# Designing a minibinder against lytic amidase

Target, lytic amidase: MVNVVNKIVVPGRPAVDNGIAYAPFKQVHLHSTGNTKSTMQNEVDFLARNWQNAYYTHLVGIDGNGNAAAWQVAQTNGGAYDVGGDWNWEGYAAIEFAERIETQEQFNAAYAVYVELARQLAQEAGITDFSLDTGDLAGIKTHNFASKTGHGSDHVDPLPFLAKWGVSYDQLKKDIAGGGSVKPTPVQSQPVAKLANDVQYMKQFGYVVWNDKQFHVDDRGYINGMWQVISNELGGLQPTPTTSATEWTNNGVPMSAVDWTDGTPQSSTNGTRFKFKQDRMDIVDYDEPSNGIAVMIDGFKIWCDATVARNA

Starting binder: DEAELAEVRRLNKEVMALFSQLNKKYGMTQYEMVQIYKELKEANGGDPPAALKALIEVMKAMLAQ

The two are predicted to dock like this:
Amino acid sequence: MVNVVNKIVVPGRPAVDNGIAYAPFKQVHLHSTGNTKSTMQNEVDFLARNWQNAYYTHLVGIDGNGNAAAWQVAQTNGGAYDVGGDWNWEGYAAIEFAERIETQEQFNAAYAVYVELARQLAQEAGITDFSLDTGDLAGIKTHNFASKTGHGSDHVDPLPFLAKWGVSYDQLKKDIAGGGSVKPTPVQSQPVAKLANDVQYMKQFGYVVWNDKQFHVDDRGYINGMWQVISNELGGLQPTPTTSATEWTNNGVPMSAVDWTDGTPQSSTNGTRFKFKQDRMDIVDYDEPSNGIAVMIDGFKIWCDATVARNA
Amino acid sequence: DEAELAEVRRLNKEVMALFSQLNKKYGMTQYEMVQIYKELKEANGGDPPAALKALIEVMKAMLAQ
Repeated sequence: MVNVVNKIVVPGRPAVDNGIAYAPFKQVHLHSTGNTKSTMQNEVDFLARNWQNAYYTHLVGIDGNGNAAAWQVAQTNGGAYDVGGDWNWEGYAAIEFAERIETQEQFNAAYAVYVELARQLAQEAGITDFSLDTGDLAGIKTHNFASKTGHGSDHVDPLPFLAKWGVSYDQLKKDIAGGGSVKPTPVQSQPVAKLANDVQYMKQFGYVVWNDKQFHVDDRGYINGMWQVISNELGGLQPTPTTSATEWTNNGVPMSAVDWTDGTPQSSTNGTRFKFKQDRMDIVDYDEPSNGIAVMIDGFKIWCDATVARNA
Repeated sequence: DEAELAEVRRLNKEVMALFSQLNKKYGMTQYEMVQIYKELKEANGGDPPAALKALIEVMKAMLAQ
């Protein structure tokens, strides 16, 4: 299972929020960026400014520490602005492959993540046939296939990029279909601009201190295969099934937490805030490539952006 | 409803073909197009096929300018 870091920068689910797209979402789309110089963080920064023109849900590539990574940049299960045709409204997820790759070892590691993430997201969408680019509505589809079948704009990605690094279309089809486990290969460091990240800072403490901080409930999101409460201040939070760890209010009035496991909209999220009852929580895991720290809430591992969770 | 989904899919194929032309000619963003759809859906009783048909007519008119 690919560990997916929450880097959401696209607000809500724009196609669903505007009513042009609605369930079922039966496709996972495969892309590559076409930009051999942009870092993963550069791509996320651009997406934050430009999502109204085009957006995708996941970014795969080599991060600022030289490791293969998968970042979620928009909510799943809501279409995207990715293929430039009517299949925008069929997408459960859209995966971009950041083309800033310096070595074959780096490509092999990121490619393994790309294939495994595509299969993982397809399973989340209820896709059972992993044959790439079939004539069926449901399935995993390249942007190239959407274009050639009249369901996308005039694009050929990810195929030229993958071929450059030794993966033919036939090989991609075999790998997506699950002919064997695709394992990440260790990568060496690369000379890239280093991202600021507070994981090293938080490791010195081994805990986070919330100081009674309240967080805004901004939306609900489908992250890592479940509905979660979205707080832009935290980057995402899995639903809390009880009030044992959190206190919830709506416009200053106490409310019970709700379990949003089936994606049913809750009209009460507007003006809803929460805080942690525990001021201090031990950090149970770290992910420097994603700038992530994790805490345990009601038996669930909850990943937070270390910058947001910083003890300062 | 399978019949409504099939009609919506057919209409969306035409909408997105027209969008591609408007994007190329006028720089219309996908967000702008879906905002127009939202307004047309409200004006058409929340009915997706009716809203998509109205959107097609609006987009054709924009391209004719």

Every structure described here, and every gain, loss or lack of effect, is estimated by computation rather than measured.

## Helix 2 along the target surface

What happens when the binder changes from K to N at position 38? Predicted affinity is lower, so the starting design remains the reference, the best design so far. Binder K38, in helix 2, rests against target N18. The shorter asparagine may not reach as well, but the mutant cannot be placed reliably on the target.

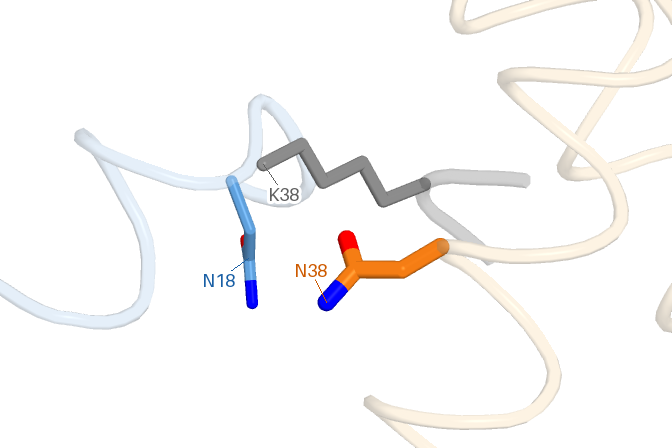
K to N at position 38 beside target N18, with the old side chain gray, the new one orange and the target blue. In every panel, a dashed line is a polar contact in that particular model; a bond that most other predictions lack is treated as absent in the text.

How does the binder respond to Q to R at position 30 with V to I at position 34? Its predicted affinity is far lower. In the reference, binder Q30 lies against target Y81 and hydrogen-bonds to N88 and the N53 backbone, while binder V34 touches target N18 and I20. Both replacements are larger and might crowd the interface, but the binding arrangement is uncertain and neither can be blamed alone.

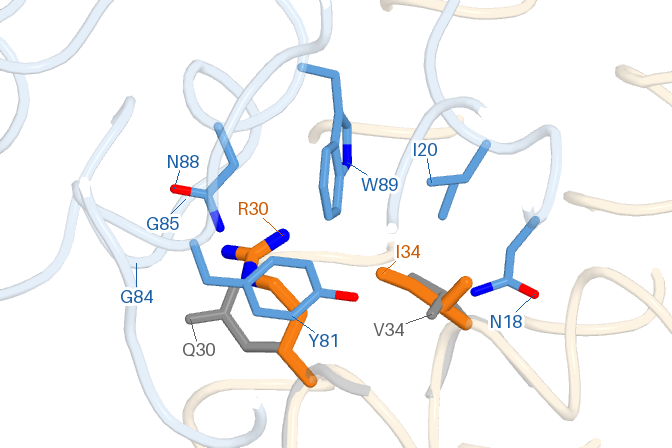
Q to R at position 30 and V to I at position 34, overlaid on the reference pose near target N18, I20, Y81 and N88.

What about V to S at position 8 with Y to W at position 37? This mutant has lower predicted affinity. Either residue at position 8 only grazes target Y22. Binder W37 keeps the tyrosine's contacts with target G19 and I20 and adds N18, so lost contacts do not explain the decline.

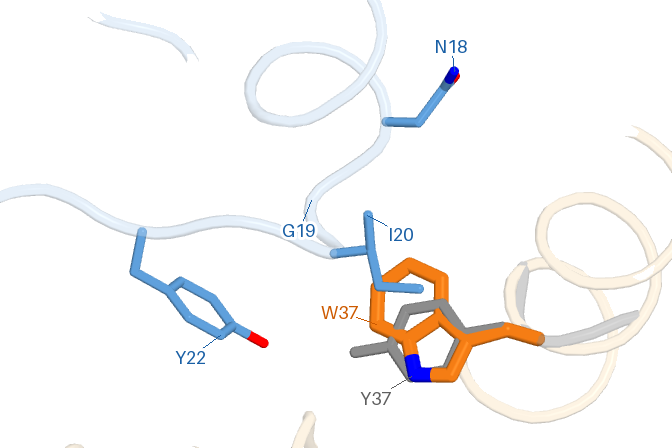
Y to W at position 37 near target N18, G19 and I20, with the reference overlaid on the new pose.

Does Q to I at position 30 make a difference? Predicted affinity is about the same, and the reference stands. Isoleucine gives up the hydrogen bonds to target N53 and N88 but still leans on Y81. Nonpolar contact with that ring may compensate for the missing bonds.

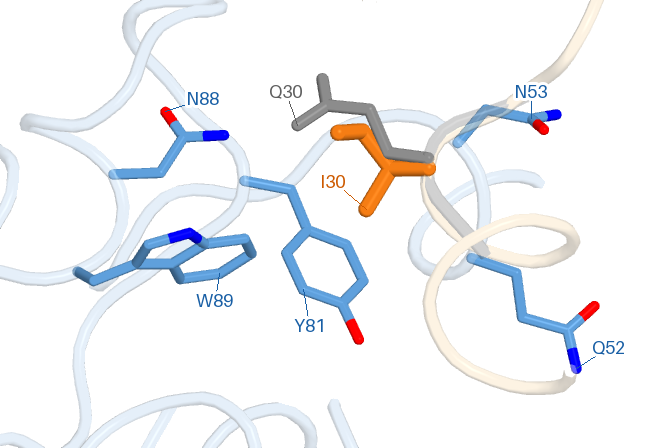
Q to I at position 30 near target N53, Y81 and N88, with the reference overlaid on the new pose.

## Both helices, around target I20 and Y81

What follows from N to L at position 12 with Y to D at position 31? Predicted affinity is higher, and this mutant becomes the reference. In helix 1, binder L12 retains the contact with target W89 and also reaches I20, both suitable partners for a nonpolar side chain.

Binder D31 keeps the contacts with target W51 and Q52, including a backbone-to-backbone hydrogen bond with Q52. It also touches and hydrogen-bonds to target Y81, whose hydroxyl would suit a carboxylate. Elsewhere, binder Q30 gains a bond to the Y81 backbone, and binder L5 loses contact with target Y22. Either change, or both, could account for the gain.

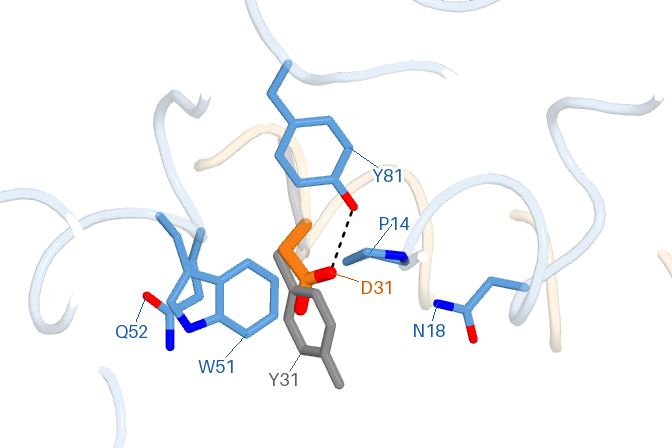
Y to D at position 31 near target W51, Q52 and Y81, with the previous binder overlaid on the new pose.

How does Q to L at position 30 fare alongside K to T at position 41? Predicted affinity comes out lower than the new reference's. Binder L30 touches target Y81 and W89 but lacks glutamine's hydrogen bonds to Q52, N53, Y81 and N88. Position 41 loses only a glancing contact with target G19. The missing bonds are a plausible cause, although isoleucine at position 30 was tolerated in the starting design.

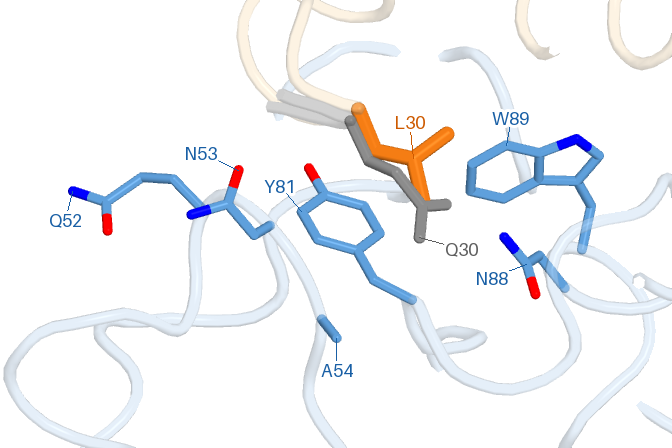
Q to L at position 30 among target Q52, N53, Y81, N88 and W89.

What is the effect of S to K at position 20 with Y to F at position 37? The pair lowers predicted affinity. Binder K20 hydrogen-bonds to the backbone of target G152, where serine had no stable contact, and binder F37 still sits against target G19 and I20. The contacts leave this loss unexplained.

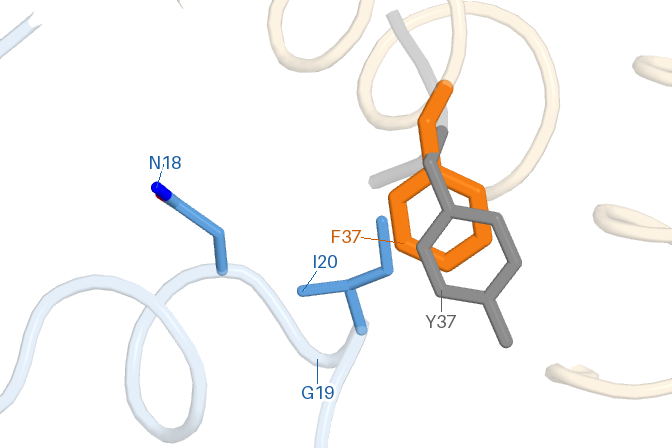
Y to F at position 37 beside target N18, G19 and I20.

Does R to A at position 10 matter? Predicted affinity is essentially unchanged, and the reference keeps R10. Neither side chain makes lasting contact with the target, which fits a position outside the interface.

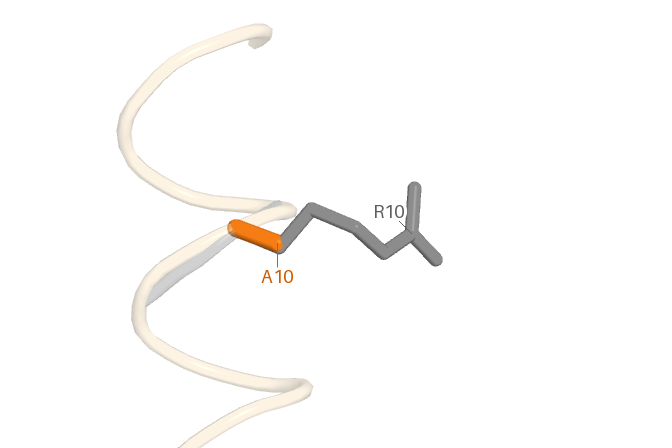
R to A at position 10, with the reference overlaid on the new pose and no target residue near enough to draw.

And V to L at position 34? Here predicted affinity is lower. Leucine keeps valine's contacts with target N18, I20 and Y81 and adds W89, but the binder shifts. Binder Q30 loses its bond to the target Y81 backbone, and binder M33 parts from target I20. The larger side chain seems to fit only at its neighbours' expense.

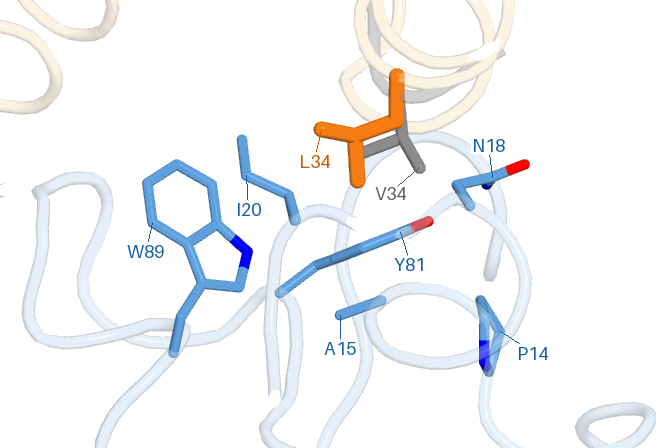
V to L at position 34 among target N18, I20, Y81 and W89.

## Along helix 1

What does R to G at position 9 do? It gives lower predicted affinity. Binder R9 forms a salt bridge with target E90, whereas glycine holds no contact. Losing the charge pair probably matters, and glycine's flexibility may also destabilize the helix.

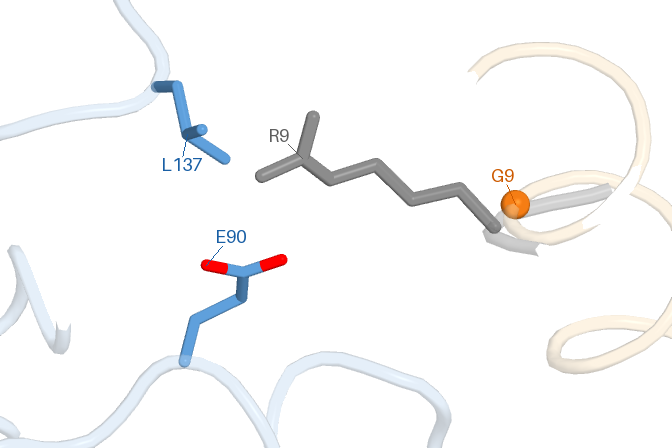
R to G at position 9 near target E90 and L137.

How does a mutant with F to H at position 19 compare? Its predicted affinity is higher, so H19 joins L12 and D31 in the reference. Neither ring touches the target consistently, so the contacts offer no explanation. An indirect effect on the binder's own structure is possible.

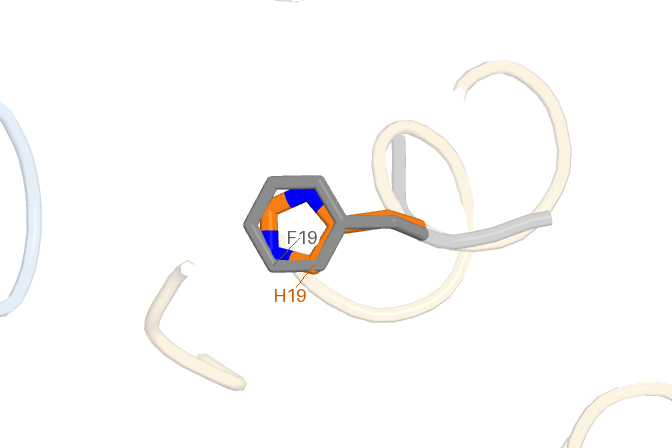
F to H at position 19, with no target residue close enough to show.

## The start of helix 2 and the facing stretch of helix 1

What comes of K to S at position 13 with Q to L at position 30? Predicted affinity is much lower. Binder K13 lies against target D86 and H151, while serine only brushes D86. Binder L30 retains the contact with target Y81 and the backbone bond to Q52, but loses the bonds to N53, Y81 and N88. Both changes may contribute, the first by removing a positive charge near an acidic residue. A new contact between binder M16 and target G84 does not offset the loss.

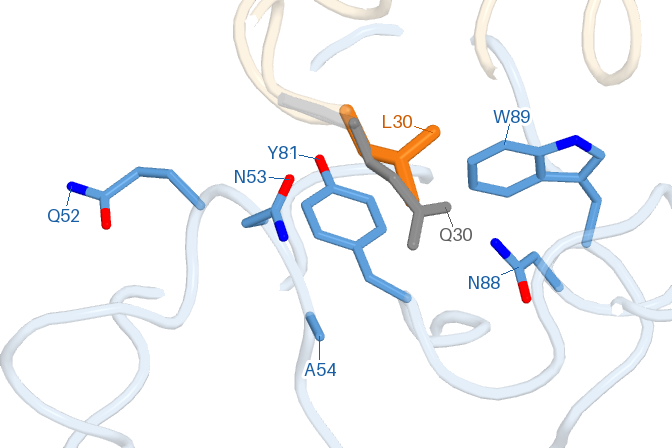
Q to L at position 30 near target Q52, N53, Y81 and N88.

What if D to L at position 31 accompanies V to Q at position 34? The result is lower predicted affinity. Binder L31 stays against target W51 and Q52 but loses both its contact and its hydrogen bond with Y81. Binder Q34 bonds to Y81 instead and also reaches target A15, while binder Q30 loses its bond to the target N53 backbone. As with leucine, extra length at position 34 may disturb the neighbours, though the loss of D31 could matter as much.

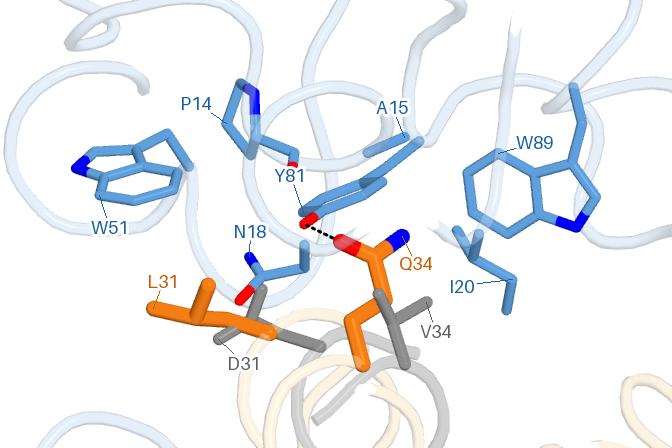
D to L at position 31 and V to Q at position 34 near target A15, W51, Y81 and W89.

Where does M to L at position 16 with Q to L at position 30 leave the binder? With far lower predicted affinity. In the reference, binder M16 rests on target G85 and W89, and binder Q30 supplies its hydrogen bonds. Branched leucine may fit less well than flexible methionine, and its side chain cannot bond as glutamine's does. With no dependable model of this complex, both explanations are tentative.

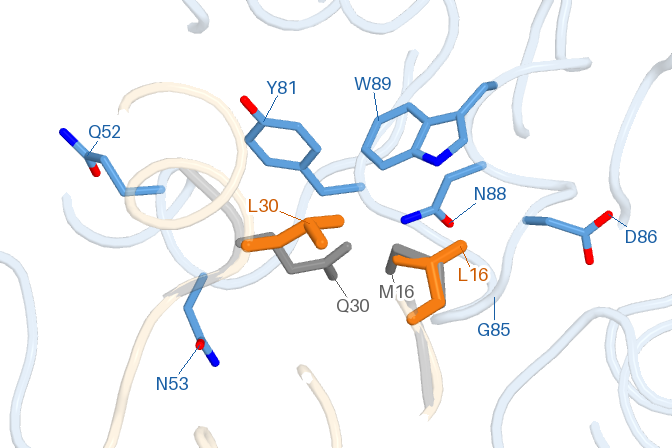
M to L at position 16 and Q to L at position 30, overlaid on the reference pose near target N53, Y81, G85 and W89.

## The whole interface

The best design carries N to L at position 12, F to H at position 19 and Y to D at position 31. Its predicted affinity is far higher than the starting binder's, and its interface is modelled with confidence.

Final binder: DEAELAEVRRLLKEVMALHSQLNKKYGMTQDEMVQIYKELKEANGGDPPAALKALIEVMKAMLAQ

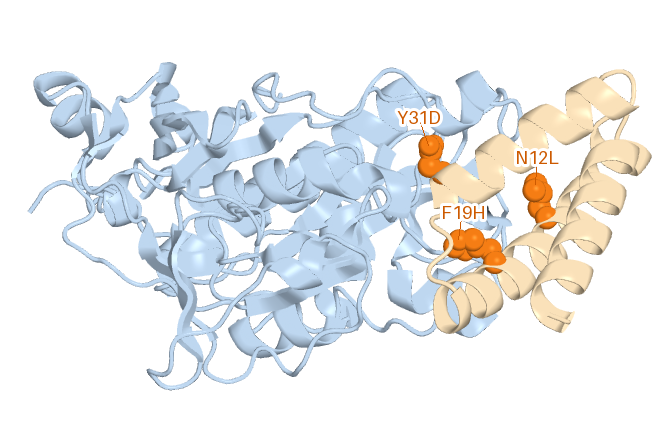
The final complex, with the target pale blue, the binder pale orange and the side chains that differ from the start as orange spheres.

On binder helix 1, the predictions favor nonpolar L12 and M16 against target W89, with positively charged R9 by target E90 and K13 by target D86. They also prefer histidine to phenylalanine at position 19, for reasons unknown.

On helix 2, they favor polar Q30 and D31 hydrogen-bonding around target Y81, compact V34 beside target I20, Y37 over target G19 and I20, and long K38 against target N18. The evidence for positions 12, 13, 16, 31 and 37 comes only from paired changes.

The predictions argue against enlarging position 34, or removing the long, charged side chains at 9 and 38. Isoleucine is tolerated at position 30 in the starting design, but every mutant with leucine or arginine there fares worse, always alongside a second change. Extra contacts alone do not ensure higher predicted affinity, especially when they displace existing ones.